Nanobody swaps against Terasakiella polyketide cyclase

Target, polyketide cyclase from Terasakiella: MYVNSKSLTVNVSAEKLFNFLSTPENLPKWAINYCHSIQKDGDVYRIHGPMGESYFHIKADAQSGVIDMYGGSSKDTLHPFPSRVVTLPDGSAHLTMTCVMMEDLSEDDIKKLEQSFAEEFDMLRQQVTA

Starting nanobody, numbered sequentially along the chain: QVQLQESGGGLVQAGGSLRLSCAASGTSLNYRTRGWYRQAPGKERELVAGINDDGSTNYADSVKSRFTISRDNAKNTVYLQMNSLKPEDTAVYYCAAQRNGIKSIMYWGQGTQVTVSS

All structures and binding changes were computed, not measured.

1. According to the model, I105N/Y107F likely diminished binding relative to the starting design, the first incumbent. In CDR3, Ile105 had packed against target Leu105 and Asp109, and Tyr107 had hydrogen-bonded to that aspartate. Both replacements only grazed the target, suggesting a cost from losing nonpolar packing, the hydroxyl, or both.

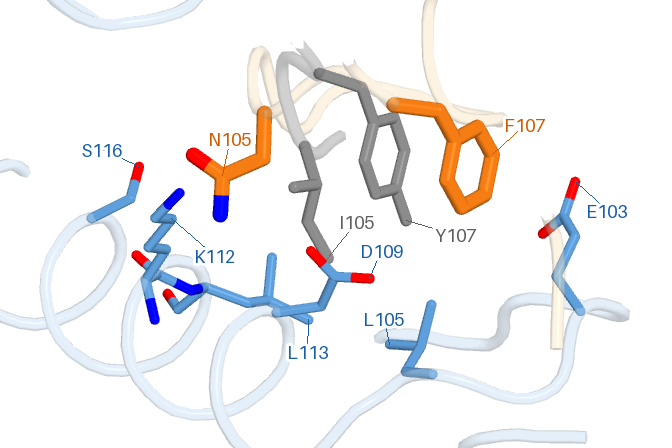
I105N/Y107F near target Leu105, Asp109 and Lys112, with old side chains gray, new ones orange and target residues blue. Here and below, any dashes link polar atoms that lie close in one sampled model; the text goes by what most predictions agree on, which may be fewer bonds.

2. Under A96T/Y107S, the predicted interface became weaker. Binder Thr96 still rested on target Met51, but Ser107 lost the tyrosine's bond to target Asp109, probably for lack of reach. Framework Leu47 also lost its packing with target Met51.

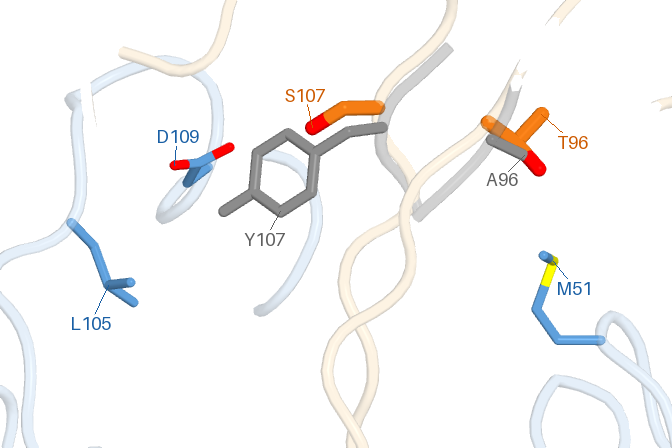
A96T/Y107S beside target Met51, Leu105 and Asp109.

3. For Y31F/R32Y/K103T, the model expected binding to hold. In CDR1, Phe31 made no lasting contact, and Tyr32 replaced a salt bridge to target Glu103 with a hydrogen bond. Binder Thr103 gave up the lysine's contacts with target Phe81, Ser116, Phe117 and Glu120. A new bond from binder Ser104 to target Ser116 may have compensated. The incumbent stayed.

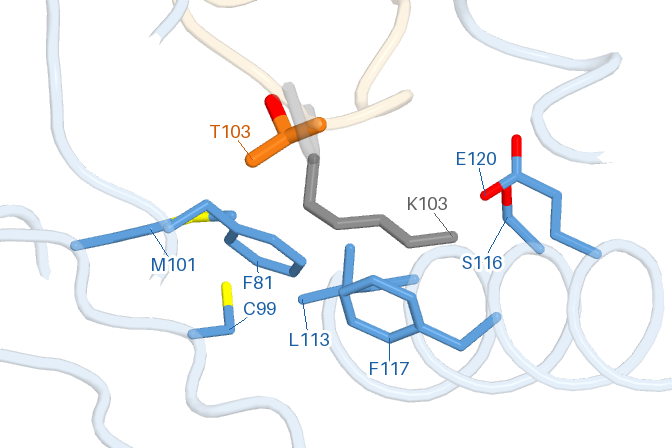
K103T among target Phe81, Ser116, Phe117 and Glu120.

4. Relative to the incumbent, D53Y/N100Q was predicted to disfavor complex formation. Binder Asp53 and Asn100 had each hydrogen-bonded to target Ser73. The tyrosine merely packed there and the glutamine hardly touched it, so short polar side chains seemed to suit this loop better.

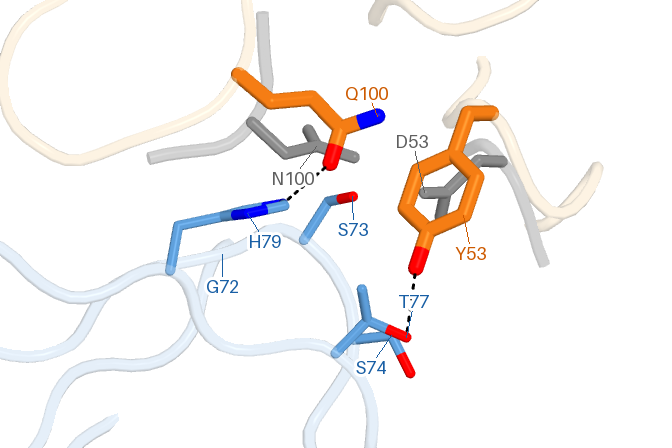
D53Y/N100Q beside target Gly72, Ser73 and Ser74.

5. By the model's account, N58S/Y107D likely left binding about the same. Ser58 in CDR2 gained a hydrogen bond to the backbone of target Glu53. Binder Asp107 formed a salt bridge with target Lys112 but faced the like charge of target Asp109, the tyrosine's former partner. Gains and losses may have cancelled, and the candidate was not retained.

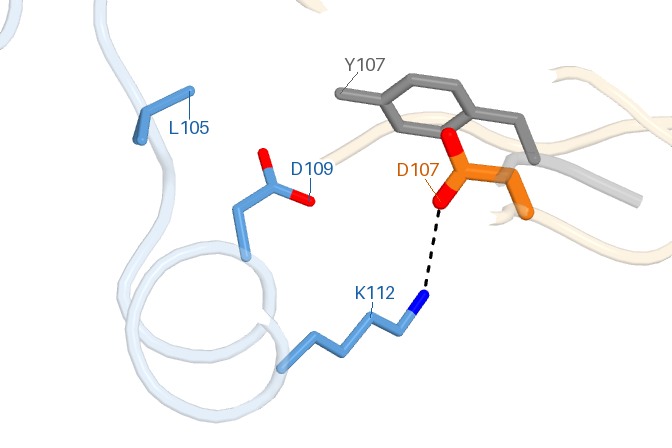
Y107D near target Leu105, Asp109 and Lys112.

6. With N58S/K103A, the modelled interface grew stronger. Binder Ser58 again bonded to the backbone of target Glu53. Binder Ala103 lost the lysine's salt bridge, but lay against target Ser116 and Phe117 while its backbone bonded to Ser116 and Glu120. Binder Ile102 newly reached target Trp30 and Met97, hinting that a smaller neighbor let it settle differently. This candidate became the incumbent.

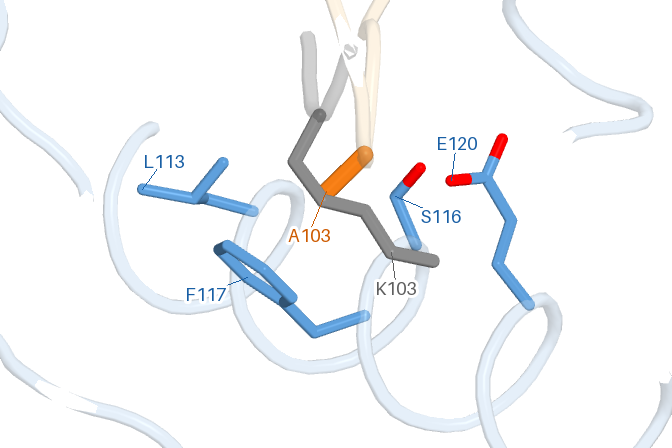
K103A near target Ser116, Phe117 and Glu120, with the old binder laid onto the new pose.

7. For R99H/G101K/S104T, binding was expected to fall sharply. Binder Arg99 had leaned on target Met101, and binder Ser104 on target Asn33, with the intervening glycine making little contact. The candidate could not be placed reliably, leaving no new contacts to explain the loss.

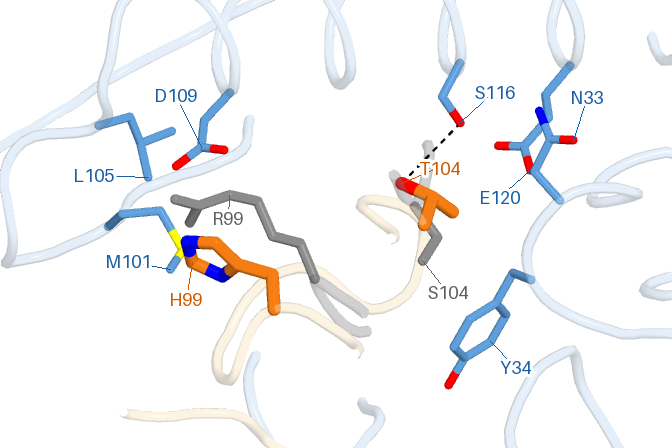
R99H/S104T with target Asn33, Met101 and Ser116.

8. Against the incumbent, G50R/N52S seemed in the model to strongly disfavor complex formation. In CDR2, Arg50 bonded to the backbone of target Met51 and Glu53, but Ser52 lost the asparagine's bond to the latter. Binder Asp53 also released target Ser73, and binder Ala96 left target Met51. Arginine's bulk in place of glycine may have displaced them.

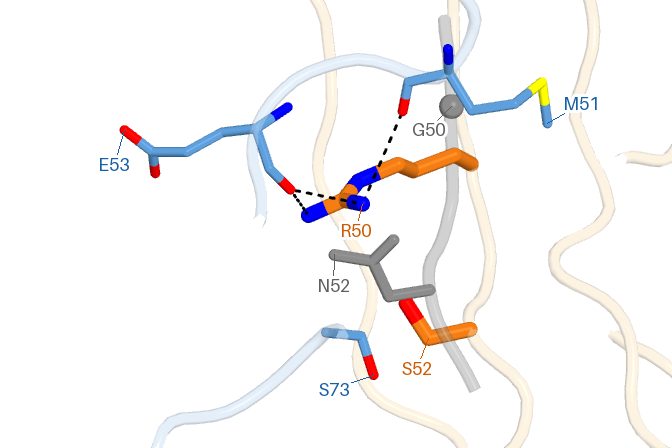
G50R/N52S beside target Met51, Glu53 and Ser73.

9. The model indicated that R32K/Q98D likely reduced binding. Binder Lys32 preserved the salt bridge to target Glu103, while binder Asp98 kept target Met51 but lost Pro50. Binder Ile102 also slipped from target Trp30 and Met97, so poorer nonpolar packing was a possible cause.

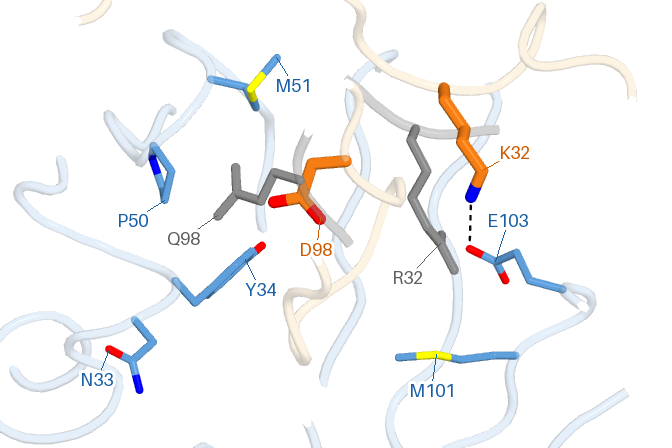
R32K/Q98D near target Pro50, Met51 and Glu103.

10. Under G35N/I102N, the computed interface became much weaker, with no dependable placement. Binder Gly35 had lain close to target Met51, and binder Ile102 among target Trp30, Tyr34, Phe81 and Met97. Burying an amide in that hydrophobic pocket would plausibly be costly, though crowding at binder position 35 could also have contributed.

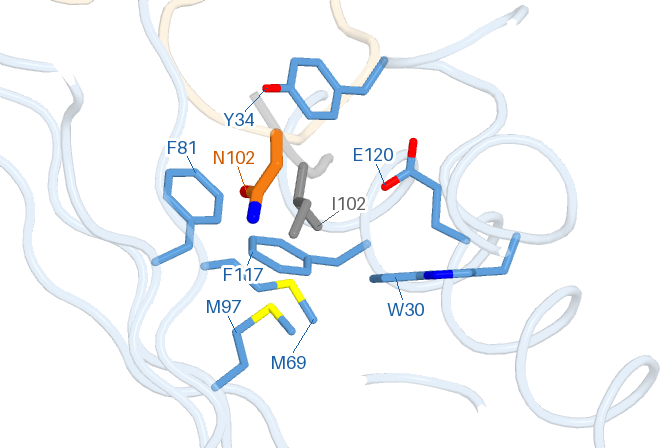
I102N among target Trp30, Tyr34, Phe81 and Met97, with the variant laid onto the earlier design's pose.

11. For I102M/S104G, the model expected a steep fall in binding. Binder Met102 still occupied the pocket, exchanging target Met97 for Phe56 and Met69. Binder Gly104 lost the serine's packing with target Asn33 and its backbone bond to target Ser116, and binder Ala103 lost contacts too. Glycine's flexibility may have loosened the loop.

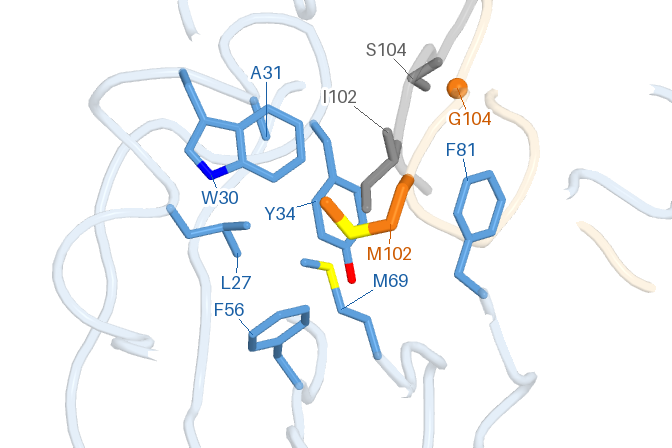
I102M/S104G with target Trp30, Tyr34, Phe56, Met69 and Phe81.

12. Compared with the incumbent, D54N/Y107R was predicted to disfavor the complex. Binder Asn54 only brushed target Ser73, where the aspartate had packed. Binder Arg107 formed a salt bridge with target Asp109, but the nanobody shifted and its Arg32 lost the bridge to target Glu103, perhaps offsetting the new one.

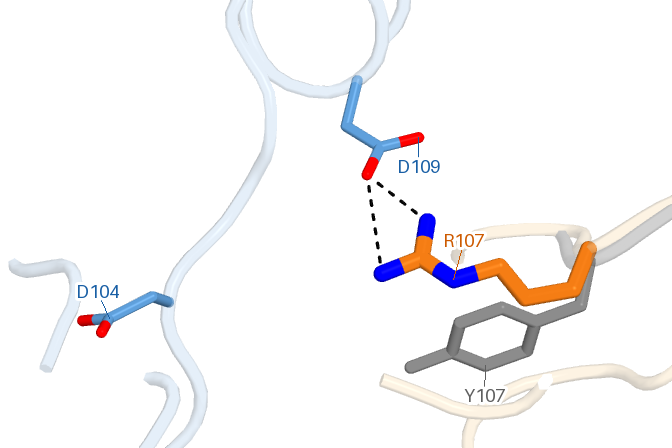
Y107R near target Asp104 and Asp109, with the old binder laid onto the new pose.

13. From what the model said, T33A/Q98D/I102M likely enhanced binding. Binder Ala33 and Asp98 stayed on target Met51, and binder Met102 met target Tyr34, Phe56, Met69 and Phe81. Binder Arg32 added a salt bridge to target Asp109. Q98D and I102M had each appeared in a losing candidate, so context probably mattered, and no single swap could be credited. All three entered the incumbent.

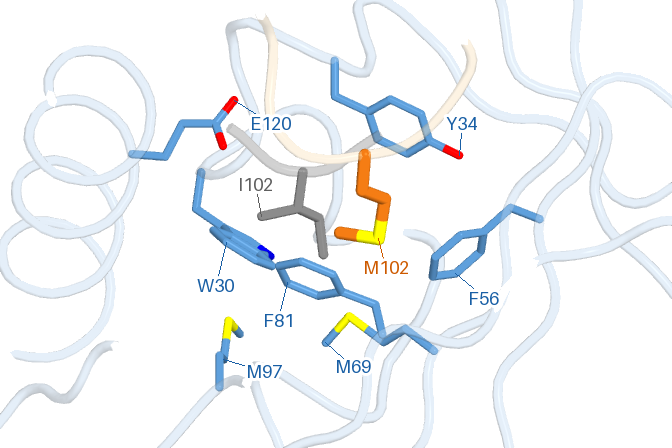
I102M among target Tyr34, Phe56, Met69 and Phe81.

14. With A97F/I105E, the predicted interface weakened greatly, and no reliable pose emerged. Binder Ile105 had nestled among target Met101, Leu105, Asp109, Lys112 and Leu113. Glutamate would bring negative charge to a largely nonpolar patch beside an aspartate, while the bulk of binder Phe97 might have disturbed the base of CDR3.

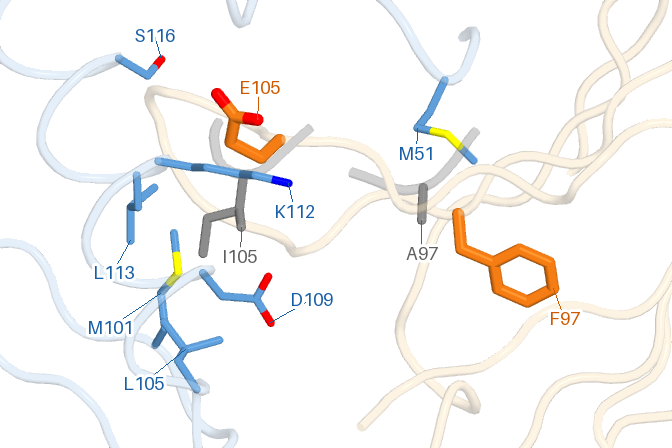
A97F/I105E near target Met51, Met101, Leu105, Asp109 and Leu113.

15. For G101I/M106F, binding was expected to rise. Binder Ile101 packed against target Gly71 and Gly72, whose lack of side chains probably left room for it. Binder Phe106 covered target Pro50 as well as Met51, and binder Asn100 gained bonds to the backbone of target Met51 and Gly52. Both swaps were carried forward.

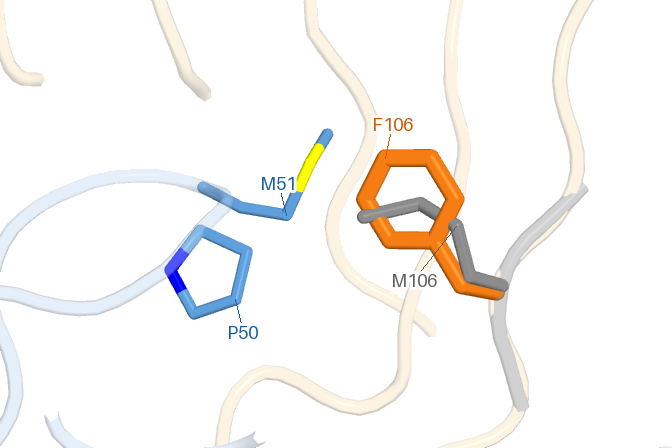
M106F beside target Pro50 and Met51.

16. Relative to the incumbent, D54P/M102Q was computed to strongly disfavor complex formation. Binder Pro54 touched target Tyr55 but lost the aspartate's hydrogen bond to target Ser73. Binder Gln102 kept target Tyr34 and Phe81 but lost Trp30 and Met69, and the nanobody shifted. This was consistent with a pocket that disfavored amides, though the proline may have shared the blame.

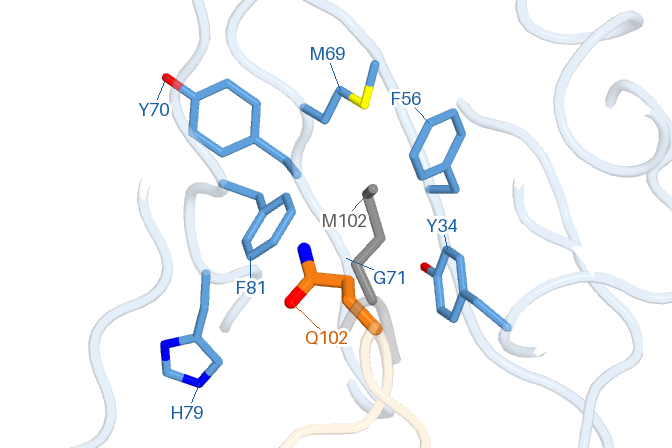
M102Q among target Tyr34, Phe56, Met69 and Phe81.

The best design was candidate 15, carrying T33A/N58S/Q98D/G101I/I102M/K103A/M106F. Its interface was modelled confidently, and its predicted binding was far better than the starting design's.

Final sequence: QVQLQESGGGLVQAGGSLRLSCAASGTSLNYRARGWYRQAPGKERELVAGINDDGSTSYADSVKSRFTISRDNAKNTVYLQMNSLKPEDTAVYYCAADRNIMASIFYWGQGTQVTVSS

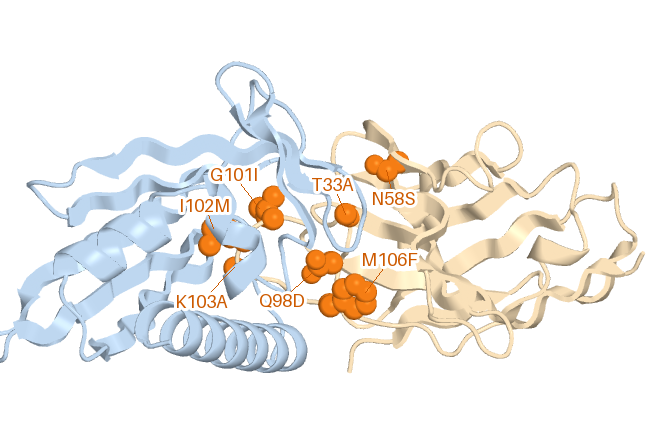
The whole final complex, with the target pale blue, the binder pale orange and side chains that differ from the start as orange spheres.

For this target, the predictions favored a CDR3 rich in nonpolar contacts. Binder position 102 suited methionine or isoleucine in the target's Trp30, Tyr34 and Phe81 pocket, flanked by isoleucine at 101 and a small alanine at 103. Binder Ile105 covered the patch around target Leu105 and Leu113, while binder Phe106, Ala33, Leu47 and Ala96 gathered around target Met51.

Around that core, the predictions favored polar partners: binder Arg32 and Tyr107 for the acidic region of target Glu103 and Asp109, and the short CDR2 side chains Asn52, Asp53, Asp54 and Ser58 for target Ser73 and the Glu53 backbone. They disfavored binders with amides at 102, polar or charged residues at 105, glycine at 104, bulk at 50 or 97, or phenylalanine, serine or arginine at 107. Because every swap was tried alongside others, these preferences for single positions remained inferences.